# Shaping a nanobody against a single-stranded DNA-binding protein

A tryptophan, the only one in the target chain, lies on a strand at this binding site, in the company of arginines and tyrosines. The target is a single-stranded DNA-binding protein from Lactobacillaceae, and the binder is a nanobody. All structures and binding effects described here are computed, and none has been tested by experiment.

Target sequence: MINIVALTGRLTKDIELRYTANGSAVSSFTLAVNRQFTNRNGDREADFINCVIWRKAAENLAKYTHKGSLIGLDGRVQTRTYENSEGKRMYITEIVVNNFSLLEPKPKGQGDPDVTDNDLPF

Starting nanobody: QVQLQESGGGSVQAGGSLTLSCAASGYIDSDYAIGWFRQAPGKENEGVAAIYLRNGRTTYADSVKGRFTISRDNAKDTVYLRMNSLKPEDTAIYYCASIDPSFPGIVVVDYWGQGTQVTVSS

Predicted structure:
């Protein structure tokens, strides 16, 4: 069945890696995806999309990004279910990331990736 | 920033008992669990028992059910693993770990202890 999502957005915090008991890397993170419109205060609202990334892709994401990094990703929507500490069944809907790309602007003629634009929407 | 420190390992004859302690310092999300894992030489890491921090619910691997008991002290900063009816196949390094339970079928660990050796001789 068709299940694909593609998003462009900014990381809300630095990627933190966790590991499974068997040593595979994993990170849960939130991608801020700007909406098309501004609110009544003139601010552009964002959707905060739950994402999970595994293994080598997770390690690479952590290595090459920081809070506020602009990335493009593709993946699939997945739900997972667990019982919280009060015994209530919880559903988490998240994007399982397949691929990502860094989309940081690089001013023409500067040639050095350490030149950054620090105006972040959050 | 969380540290988990195991103690109580040692050598014992088959049929004997040992109690392991895991002292936790720092903050752990109350929706998490603390668990014990073990690794024998040449074998994969194996989950043994876990206790949920908020409600005290426990789980056990089939191989230890009825013989091992996981519990938590009144101050809620130490988790114990009481191991009765020990067998030579229980010989392993035992680790405590904090576990994010929201990944069904996968053990995602935030922090590991350093491990304590348990040796059961026949």
């Amino acid at each position: 069945m068709i299940n694909i999502v593609a998003l462009t957005g900014r990381l809300t915090k630095d990627i933190e890696l966790r590991y499974t008991a068997n040593g595979s890397a994993v990170s849960s993170f939130t991608l801020a995806v700007n909406r098309q419109f501004t609110n009544r205060n003139g601010d552009r609202e964002a959707d905060f999309i739950n994402c999970v990334i595994w293994r080598k892709a997770a390690e690479n994401l952590a290595k090459y990004t920081h809070k506020g990094s602009l990335i493009g990703l593709d993946g699939r929507v997945q739900t997972r279910t667990y019982e919280n500490s009060e015994g209530k069944r919880m559903y988490i809907t998240e994007i399982v990331v397949n691929n990502f790309s860094l989309l940081e602007p690089k001013p023409k003629g500067q040639g050095d990736p350490d030149v950054t634009d620090n105006d972040l929407p959050f | 920033q969380v540290q988990l420190q195991e103690s109580g390992g040692g050598s014992v004859q088959a049929g004997g008992s040992l109690t392991l302690s895991c002292a936790a310092s720092g903050y752990i999300d109350s929706d998490y669990a603390i668990g014990w894992f073990r690794q024998a030489p040449g074998k994969e890491n194996e989950g043994v028992a876990a206790i949920y921090l908020r409600n005290g619910r426990t789980t056990y691997a089939d191989s230890v059910k009825g013989r091992f008991t996981i519990s938590r002290d009144n101050a809620k900063d130490t988790v114990y693993l009481r191991m009765n009816s020990l067998k030579p196949e229980d010989t392993a390094i035992y680790y405590c770990a904090s576990i994010d339970p929201s990944f069904p079928g996968i053990v995602v660990v935030d922090y590991w202890g350093q491990g304590t050796q348990v040796t059961v001789s026949s």

Numbering runs sequentially along each chain, without an antibody scheme. Residues belong to the nanobody unless marked as the target's. Each design is made from, and compared with, the best so far, called the reference.

At the start, the nanobody's CDR3 loop runs along target Arg18 to Ala21 and reaches target Trp54, Arg80 and Tyr82. CDR2 meets the target loop bearing Ser85 and Glu86, while CDR1 touches both regions.

## CDR3 and the target strands

Q: What does p.Val109Tyr do in CDR3?

A: It is predicted to destabilize the complex. Val109 makes a backbone-to-backbone hydrogen bond with target Tyr19. A bulky ring may fit poorly beside this pairing, but the edited nanobody cannot be placed reliably, so the cause remains uncertain.

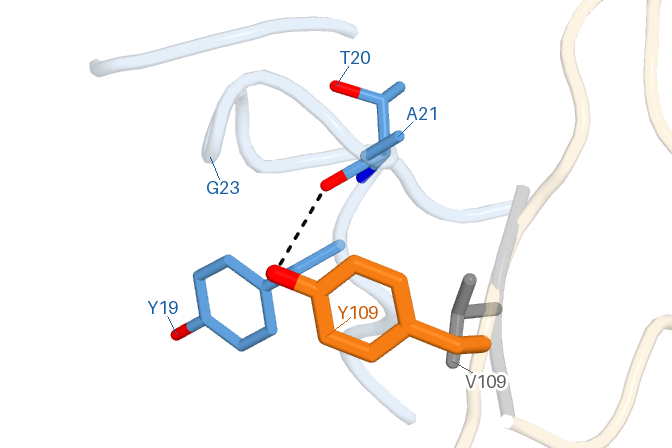
The p.Val109Tyr edit, with the old side chain gray, the new one orange, and target residues including Tyr19 and Ala21 blue. Each close-up shows one of several predicted models, with close polar atoms joined by dashes; only those that persist from model to model count as bonds in the text.

Q: How does p.Pro104Leu + p.Ile106Val fare in the middle of CDR3?

A: Predicted affinity falls sharply. In the reference, Pro104 rests against target Arg80, and Ile106 against target Thr20 and Trp54. The edits remove a backbone-restraining ring and shorten a hydrophobic side chain. No dependable bound structure emerges to show which matters.

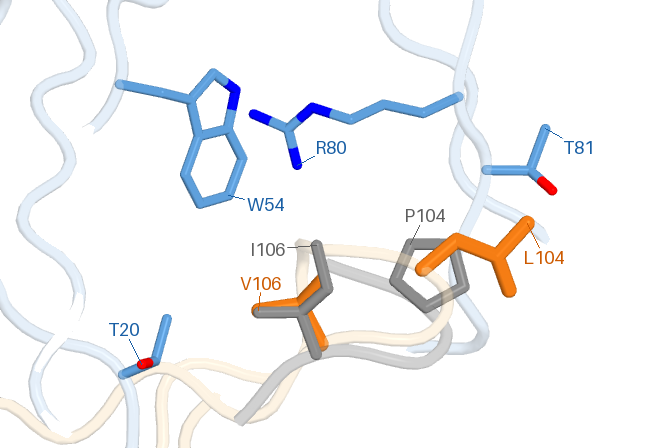
The p.Pro104Leu + p.Ile106Val edits beside target Thr20, Trp54, Arg80 and Thr81.

## CDR2, CDR3 and the target loops

Q: What follows from p.Tyr52Phe + p.Arg54Lys + p.Val107Pro?

A: The modelled interface improves, and this design becomes the reference. In CDR2, Phe52 packs against target Ser85, whereas tyrosine had no steady contact. Lys54 keeps the salt bridge to target Glu86 but loses arginine's hydrogen bond to target Ser85. In CDR3, Pro107 preserves the backbone bond and packing with target Ala21, perhaps while stiffening the loop. No single edit can take the credit.

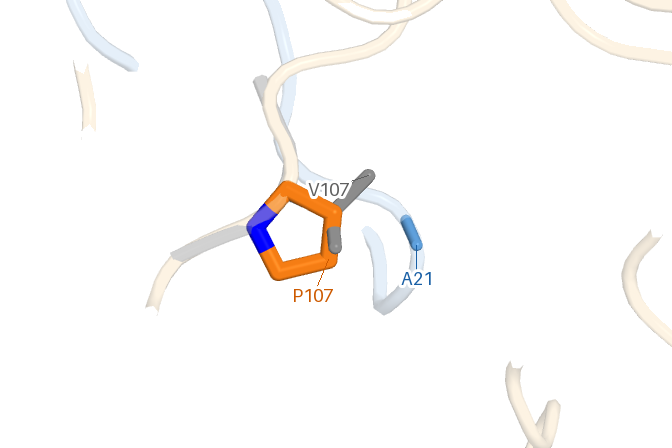
The p.Val107Pro edit next to target Ala21.

Q: What happens when p.Asp31Glu + p.Arg57Asn + p.Ser102Gly alters all three CDRs?

A: The combination is predicted to be strongly deleterious. Glu31 still hydrogen-bonds to target Ser85, and position 57 switches its bond from the backbone of target Asn84 to that of target Ser85. Gly102 loses serine's side-chain bond to target Arg80 and its packing on target Tyr82. Phe103 also leaves target Trp54, suggesting a loosened CDR3.

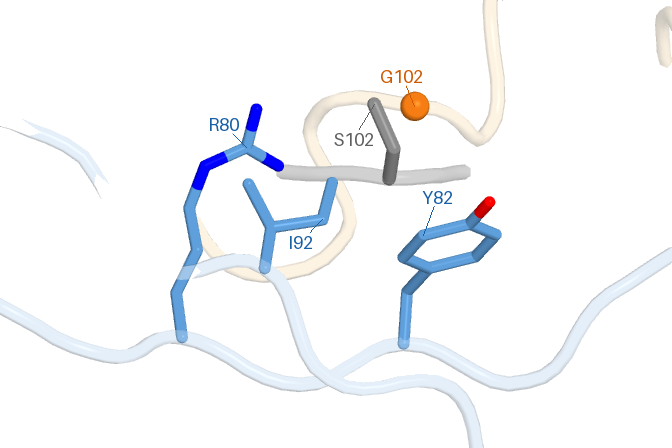
The p.Ser102Gly edit with target Arg80, Tyr82 and Ile92.

Q: What is the effect of p.Asn55Gly in CDR2?

A: Predicted affinity rises, and the edit joins the reference. Asn55 touched target Ser85 and hydrogen-bonded to its backbone; glycine makes no lasting contact. Lys54 also loses its salt bridge, while Arg57 gains packing on target Gly87. Glycine tolerates unusual backbone angles, so a more relaxed turn may outweigh the lost contacts.

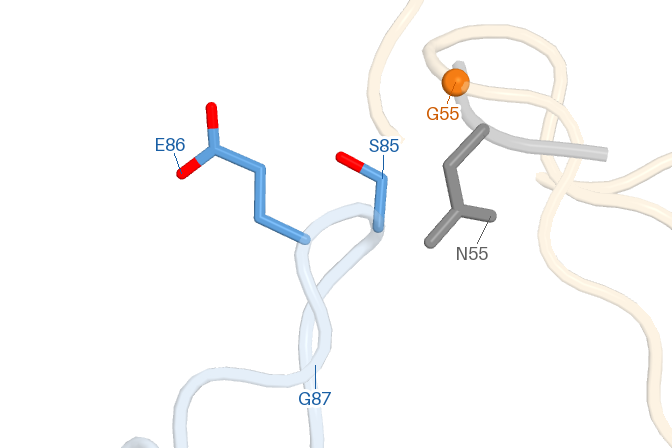
The p.Asn55Gly edit beside target Ser85, Glu86 and Gly87.

Q: How does p.Pro104Leu behave on its own?

A: It is predicted to destabilize the complex greatly. Proline and leucine both lie against target Tyr82, so the contacts do not explain the result. Proline's ring may hold CDR3 in a shape that the more flexible leucine cannot maintain.

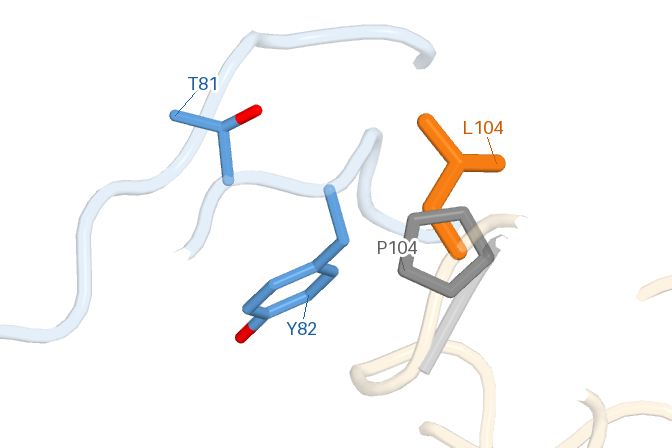
The p.Pro104Leu edit near target Thr81 and Tyr82.

Q: What does p.Phe52Val do to CDR2?

A: The modelled interface deteriorates. Phe52 spans target Asn84 and Ser85, but the smaller valine reaches only the serine, and Arg57 slips off target Gly87. Lys54 regains its salt bridge to target Glu86 without making up the difference. Hydrophobic character alone seems insufficient here.

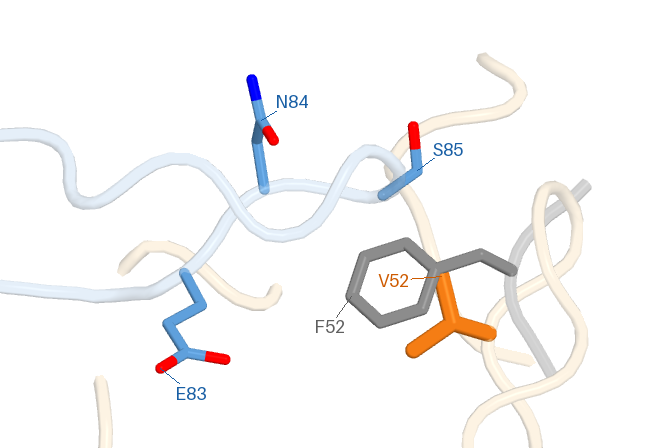
The p.Phe52Val edit facing target Glu83, Asn84 and Ser85.

Q: Where does p.Phe52Gln + p.Pro107Asn + p.Val109Met lead?

A: Predicted affinity falls. Asn107 and Met109 retain the backbone bonds to target Ala21 and Tyr19, respectively. Flexible, polar Gln52 loses the ring's packing, and Arg57 gives up contacts with target Glu83, Asn84 and Gly87. This points toward CDR2 as the cause, although the edits are not separated.

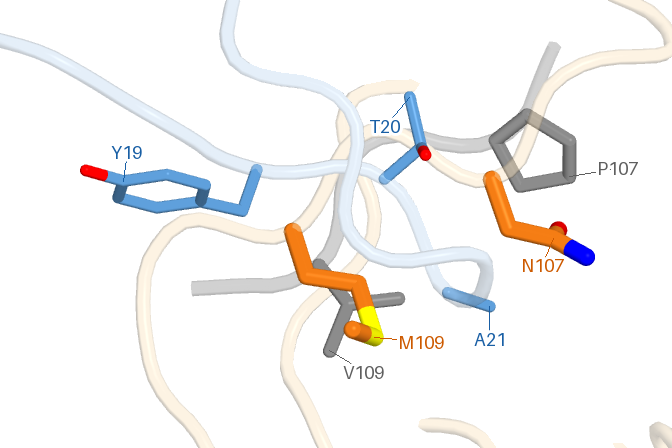
The p.Pro107Asn + p.Val109Met edits along target Tyr19, Thr20 and Ala21.

## The rim and the pocket around target Arg18

Q: What comes of p.Asp29Ser in CDR1?

A: It is predicted to be neutral, and the reference stays as it is. Neither aspartate nor serine has a steady partner on the target, which probably explains why removing this charge matters little.

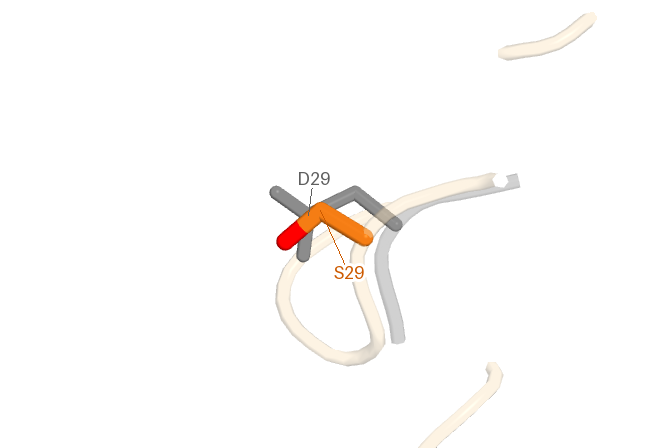
The p.Asp29Ser edit, with no target residue near enough to draw.

Q: How does the complex respond to p.Lys54Ile + p.Val108Asn + p.Val109Leu?

A: The modelled interface deteriorates severely. Position 54 only grazes target Ser85, before and after. Asn108 still meets target Arg18, now with a polar side chain, and Leu109 loses the backbone bond to target Tyr19. Target Arg18 gains contact with Phe103 but loses Tyr32's hydrogen bond and Asp100's packing. Valines favor an extended backbone, so replacing both may unsettle the strand pairing.

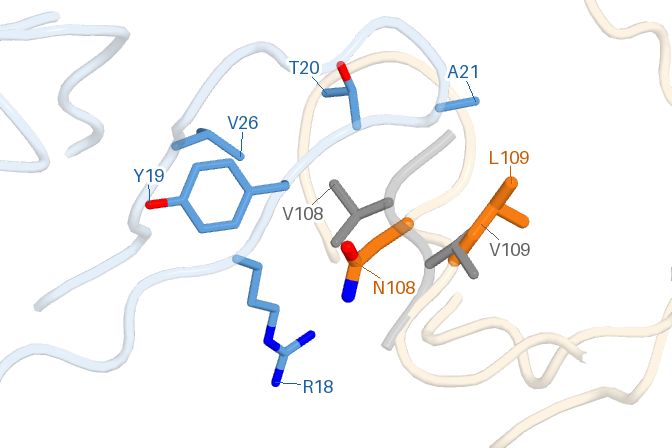
The p.Val108Asn + p.Val109Leu edits with target Arg18 to Ala21 and Val26.

## The target segment from Arg80 to Gly87

Q: Back in CDR2, what does p.Phe52Thr bring?

A: This edit is predicted to be deleterious. Small, polar threonine loses the packing on target Asn84 and Ser85, and new hydrogen bonds from Asp31 to that serine do not compensate. As with valine and glutamine here, Arg57 leaves target Gly87, suggesting that the ring also helps position its neighbors.

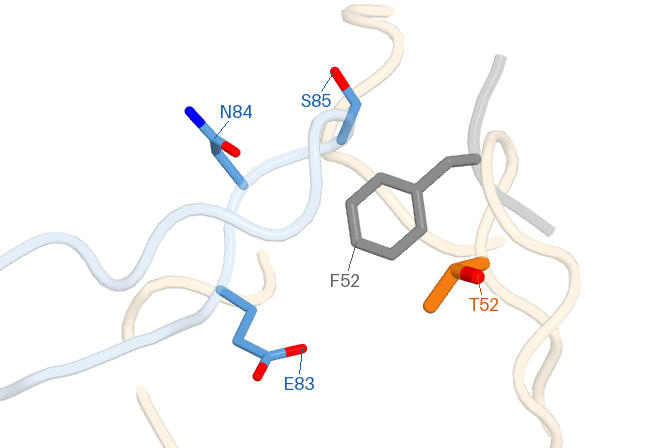
The p.Phe52Thr edit opposite target Glu83, Asn84 and Ser85.

Q: What results from p.Tyr32Trp + p.Arg57Lys + p.Ser102Gly?

A: Predicted affinity falls steeply. In CDR1, Trp32 lacks tyrosine's hydroxyl and merely packs against target Arg18. Lys57 keeps the salt bridge to target Glu83, but not the bonds that arginine made to the backbone of target Asn84 and Ser85. Gly102 again sheds serine's side-chain contacts, and Phe103 leaves target Trp54 and Arg80. Any of these losses could contribute.

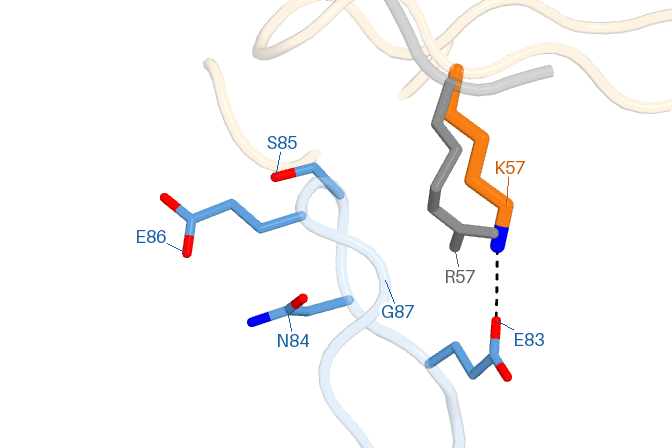
The p.Arg57Lys edit alongside target Glu83 to Gly87.

Q: What does p.Ser102Gly do alone?

A: It is predicted to destabilize the complex, though less than the combinations containing it. The backbone bond to target Arg80 survives, but the hydroxyl's bond to that arginine and the packing on target Tyr82 disappear. Serine thus appears to be a useful small anchor, and the companion edits probably added to the earlier losses.

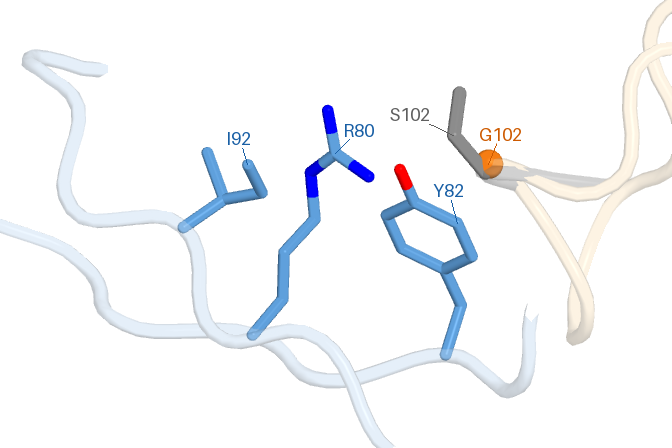
The p.Ser102Gly edit among target Arg80, Tyr82 and Ile92.

## CDR3 from base to tip

Q: How does p.Val109Ala + p.Asp110Glu fare at the base of CDR3?

A: The pair is predicted to be highly deleterious. Ala109 loses valine's contacts with target Tyr19 and Ala21. Glu110 packs against target Tyr19 in place of aspartate's salt bridge to target Arg18, so conserving a charge need not conserve its partner. Framework Phe37 and Asn45 also release target Ala21, suggesting that the whole nanobody shifts.

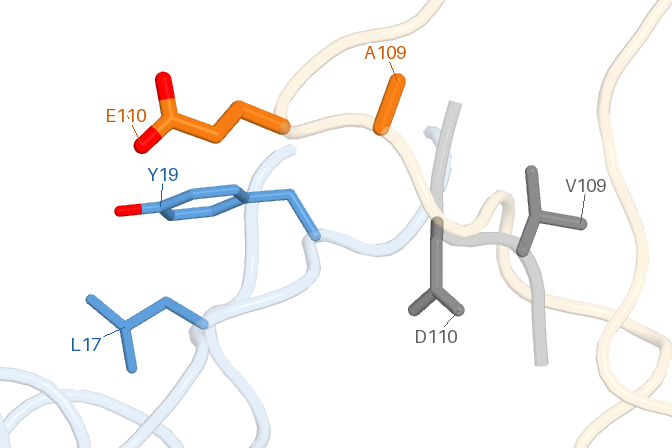
The p.Val109Ala + p.Asp110Glu edits near target Leu17 and Tyr19, with the old binder laid onto the new pose.

Q: What happens with p.Pro101Phe + p.Ile106Val?

A: Together they are predicted to stabilize the complex, and both enter the reference. Ile106 touched only target Thr20, whereas Val106 also meets target Trp54. Phe101, like the proline, only brushes target Tyr82. Phe103 gains target Val52, Pro104 moves from target Tyr82 to target Arg80, and Lys54 recovers its salt bridge. CDR3 may sit more snugly on the hydrophobic patch, though neither edit is isolated.

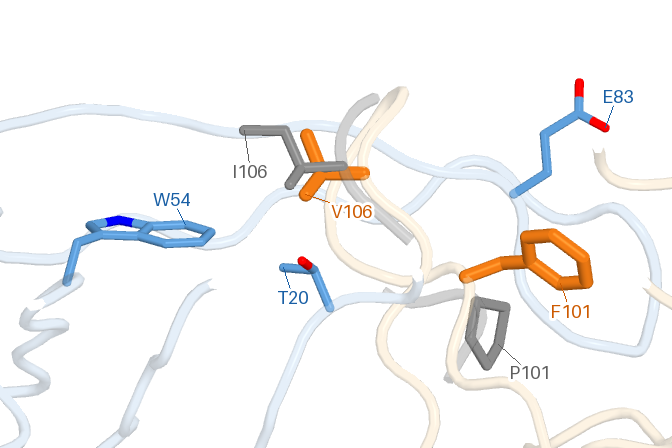
The p.Pro101Phe + p.Ile106Val edits with target Thr20, Trp54 and Glu83.

Q: What is the effect of p.Asp29Ser + p.Pro104Leu + p.Pro107Met?

A: The modelled interface deteriorates greatly. Ser29 stays clear of the target, and Met107 keeps the backbone bond to target Ala21. Leu104 loses proline's contact with target Arg80, while Phe103 leaves target Val52. Leu104 is the likeliest cause, given its effect alone, although Met107 may contribute.

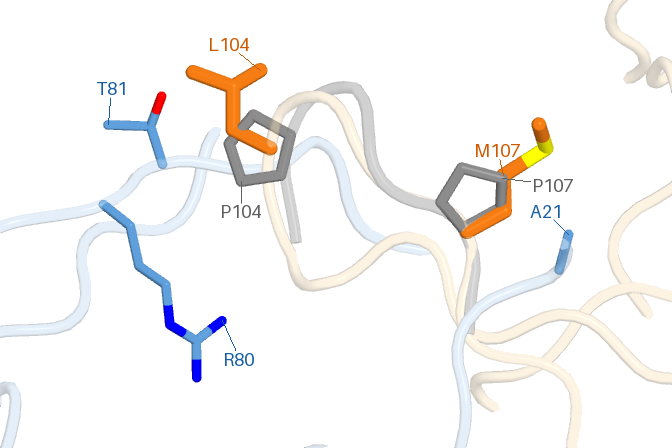
The p.Pro104Leu + p.Pro107Met edits beside target Ala21, Arg80 and Thr81.

## The whole interface

The best design carries p.Tyr52Phe + p.Arg54Lys + p.Asn55Gly + p.Pro101Phe + p.Ile106Val + p.Val107Pro. Its interface is modelled with confidence and is predicted to be far better than the starting one.

Final nanobody: QVQLQESGGGSVQAGGSLTLSCAASGYIDSDYAIGWFRQAPGKENEGVAAIFLKGGRTTYADSVKGRFTISRDNAKDTVYLRMNSLKPEDTAIYYCASIDFSFPGVPVVDYWGQGTQVTVSS

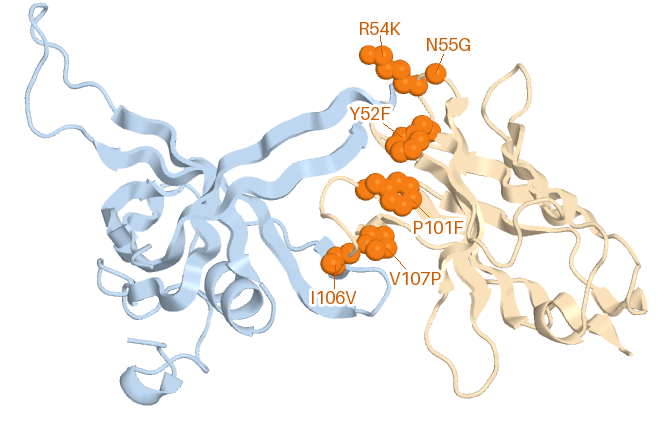
The whole final complex, with the target pale blue, the binder pale orange, and side chains that differ from the start as orange spheres.

The predictions favor a CDR3 whose backbone pairs with target Tyr19 and Ala21 through Val109 and Pro107, with framework Phe37, Asn45 and Trp112 gathered around that alanine. Target Arg18 is met by the short acids Asp100 and Asp110, the hydroxyl of Tyr32 and nonpolar Val108. Aromatic Phe103 and compact Val106 cover target Trp54, while Ser102's hydroxyl and Pro104's rigid ring suit target Arg80.

In CDR2, the predictions favor phenylalanine at 52 against target Ser85, glycine at 55, and arginine at 57, which reaches both target Glu83 and the nearby backbone. The salt bridge from Lys54 appears less decisive, and position 29 tolerates serine.

They argue against leucine at 104, glycine at 102, tyrosine at 109, small or polar replacements for the ring at 52, and combinations that break the backbone pairing with target Tyr19 or disturb the residues around target Arg18.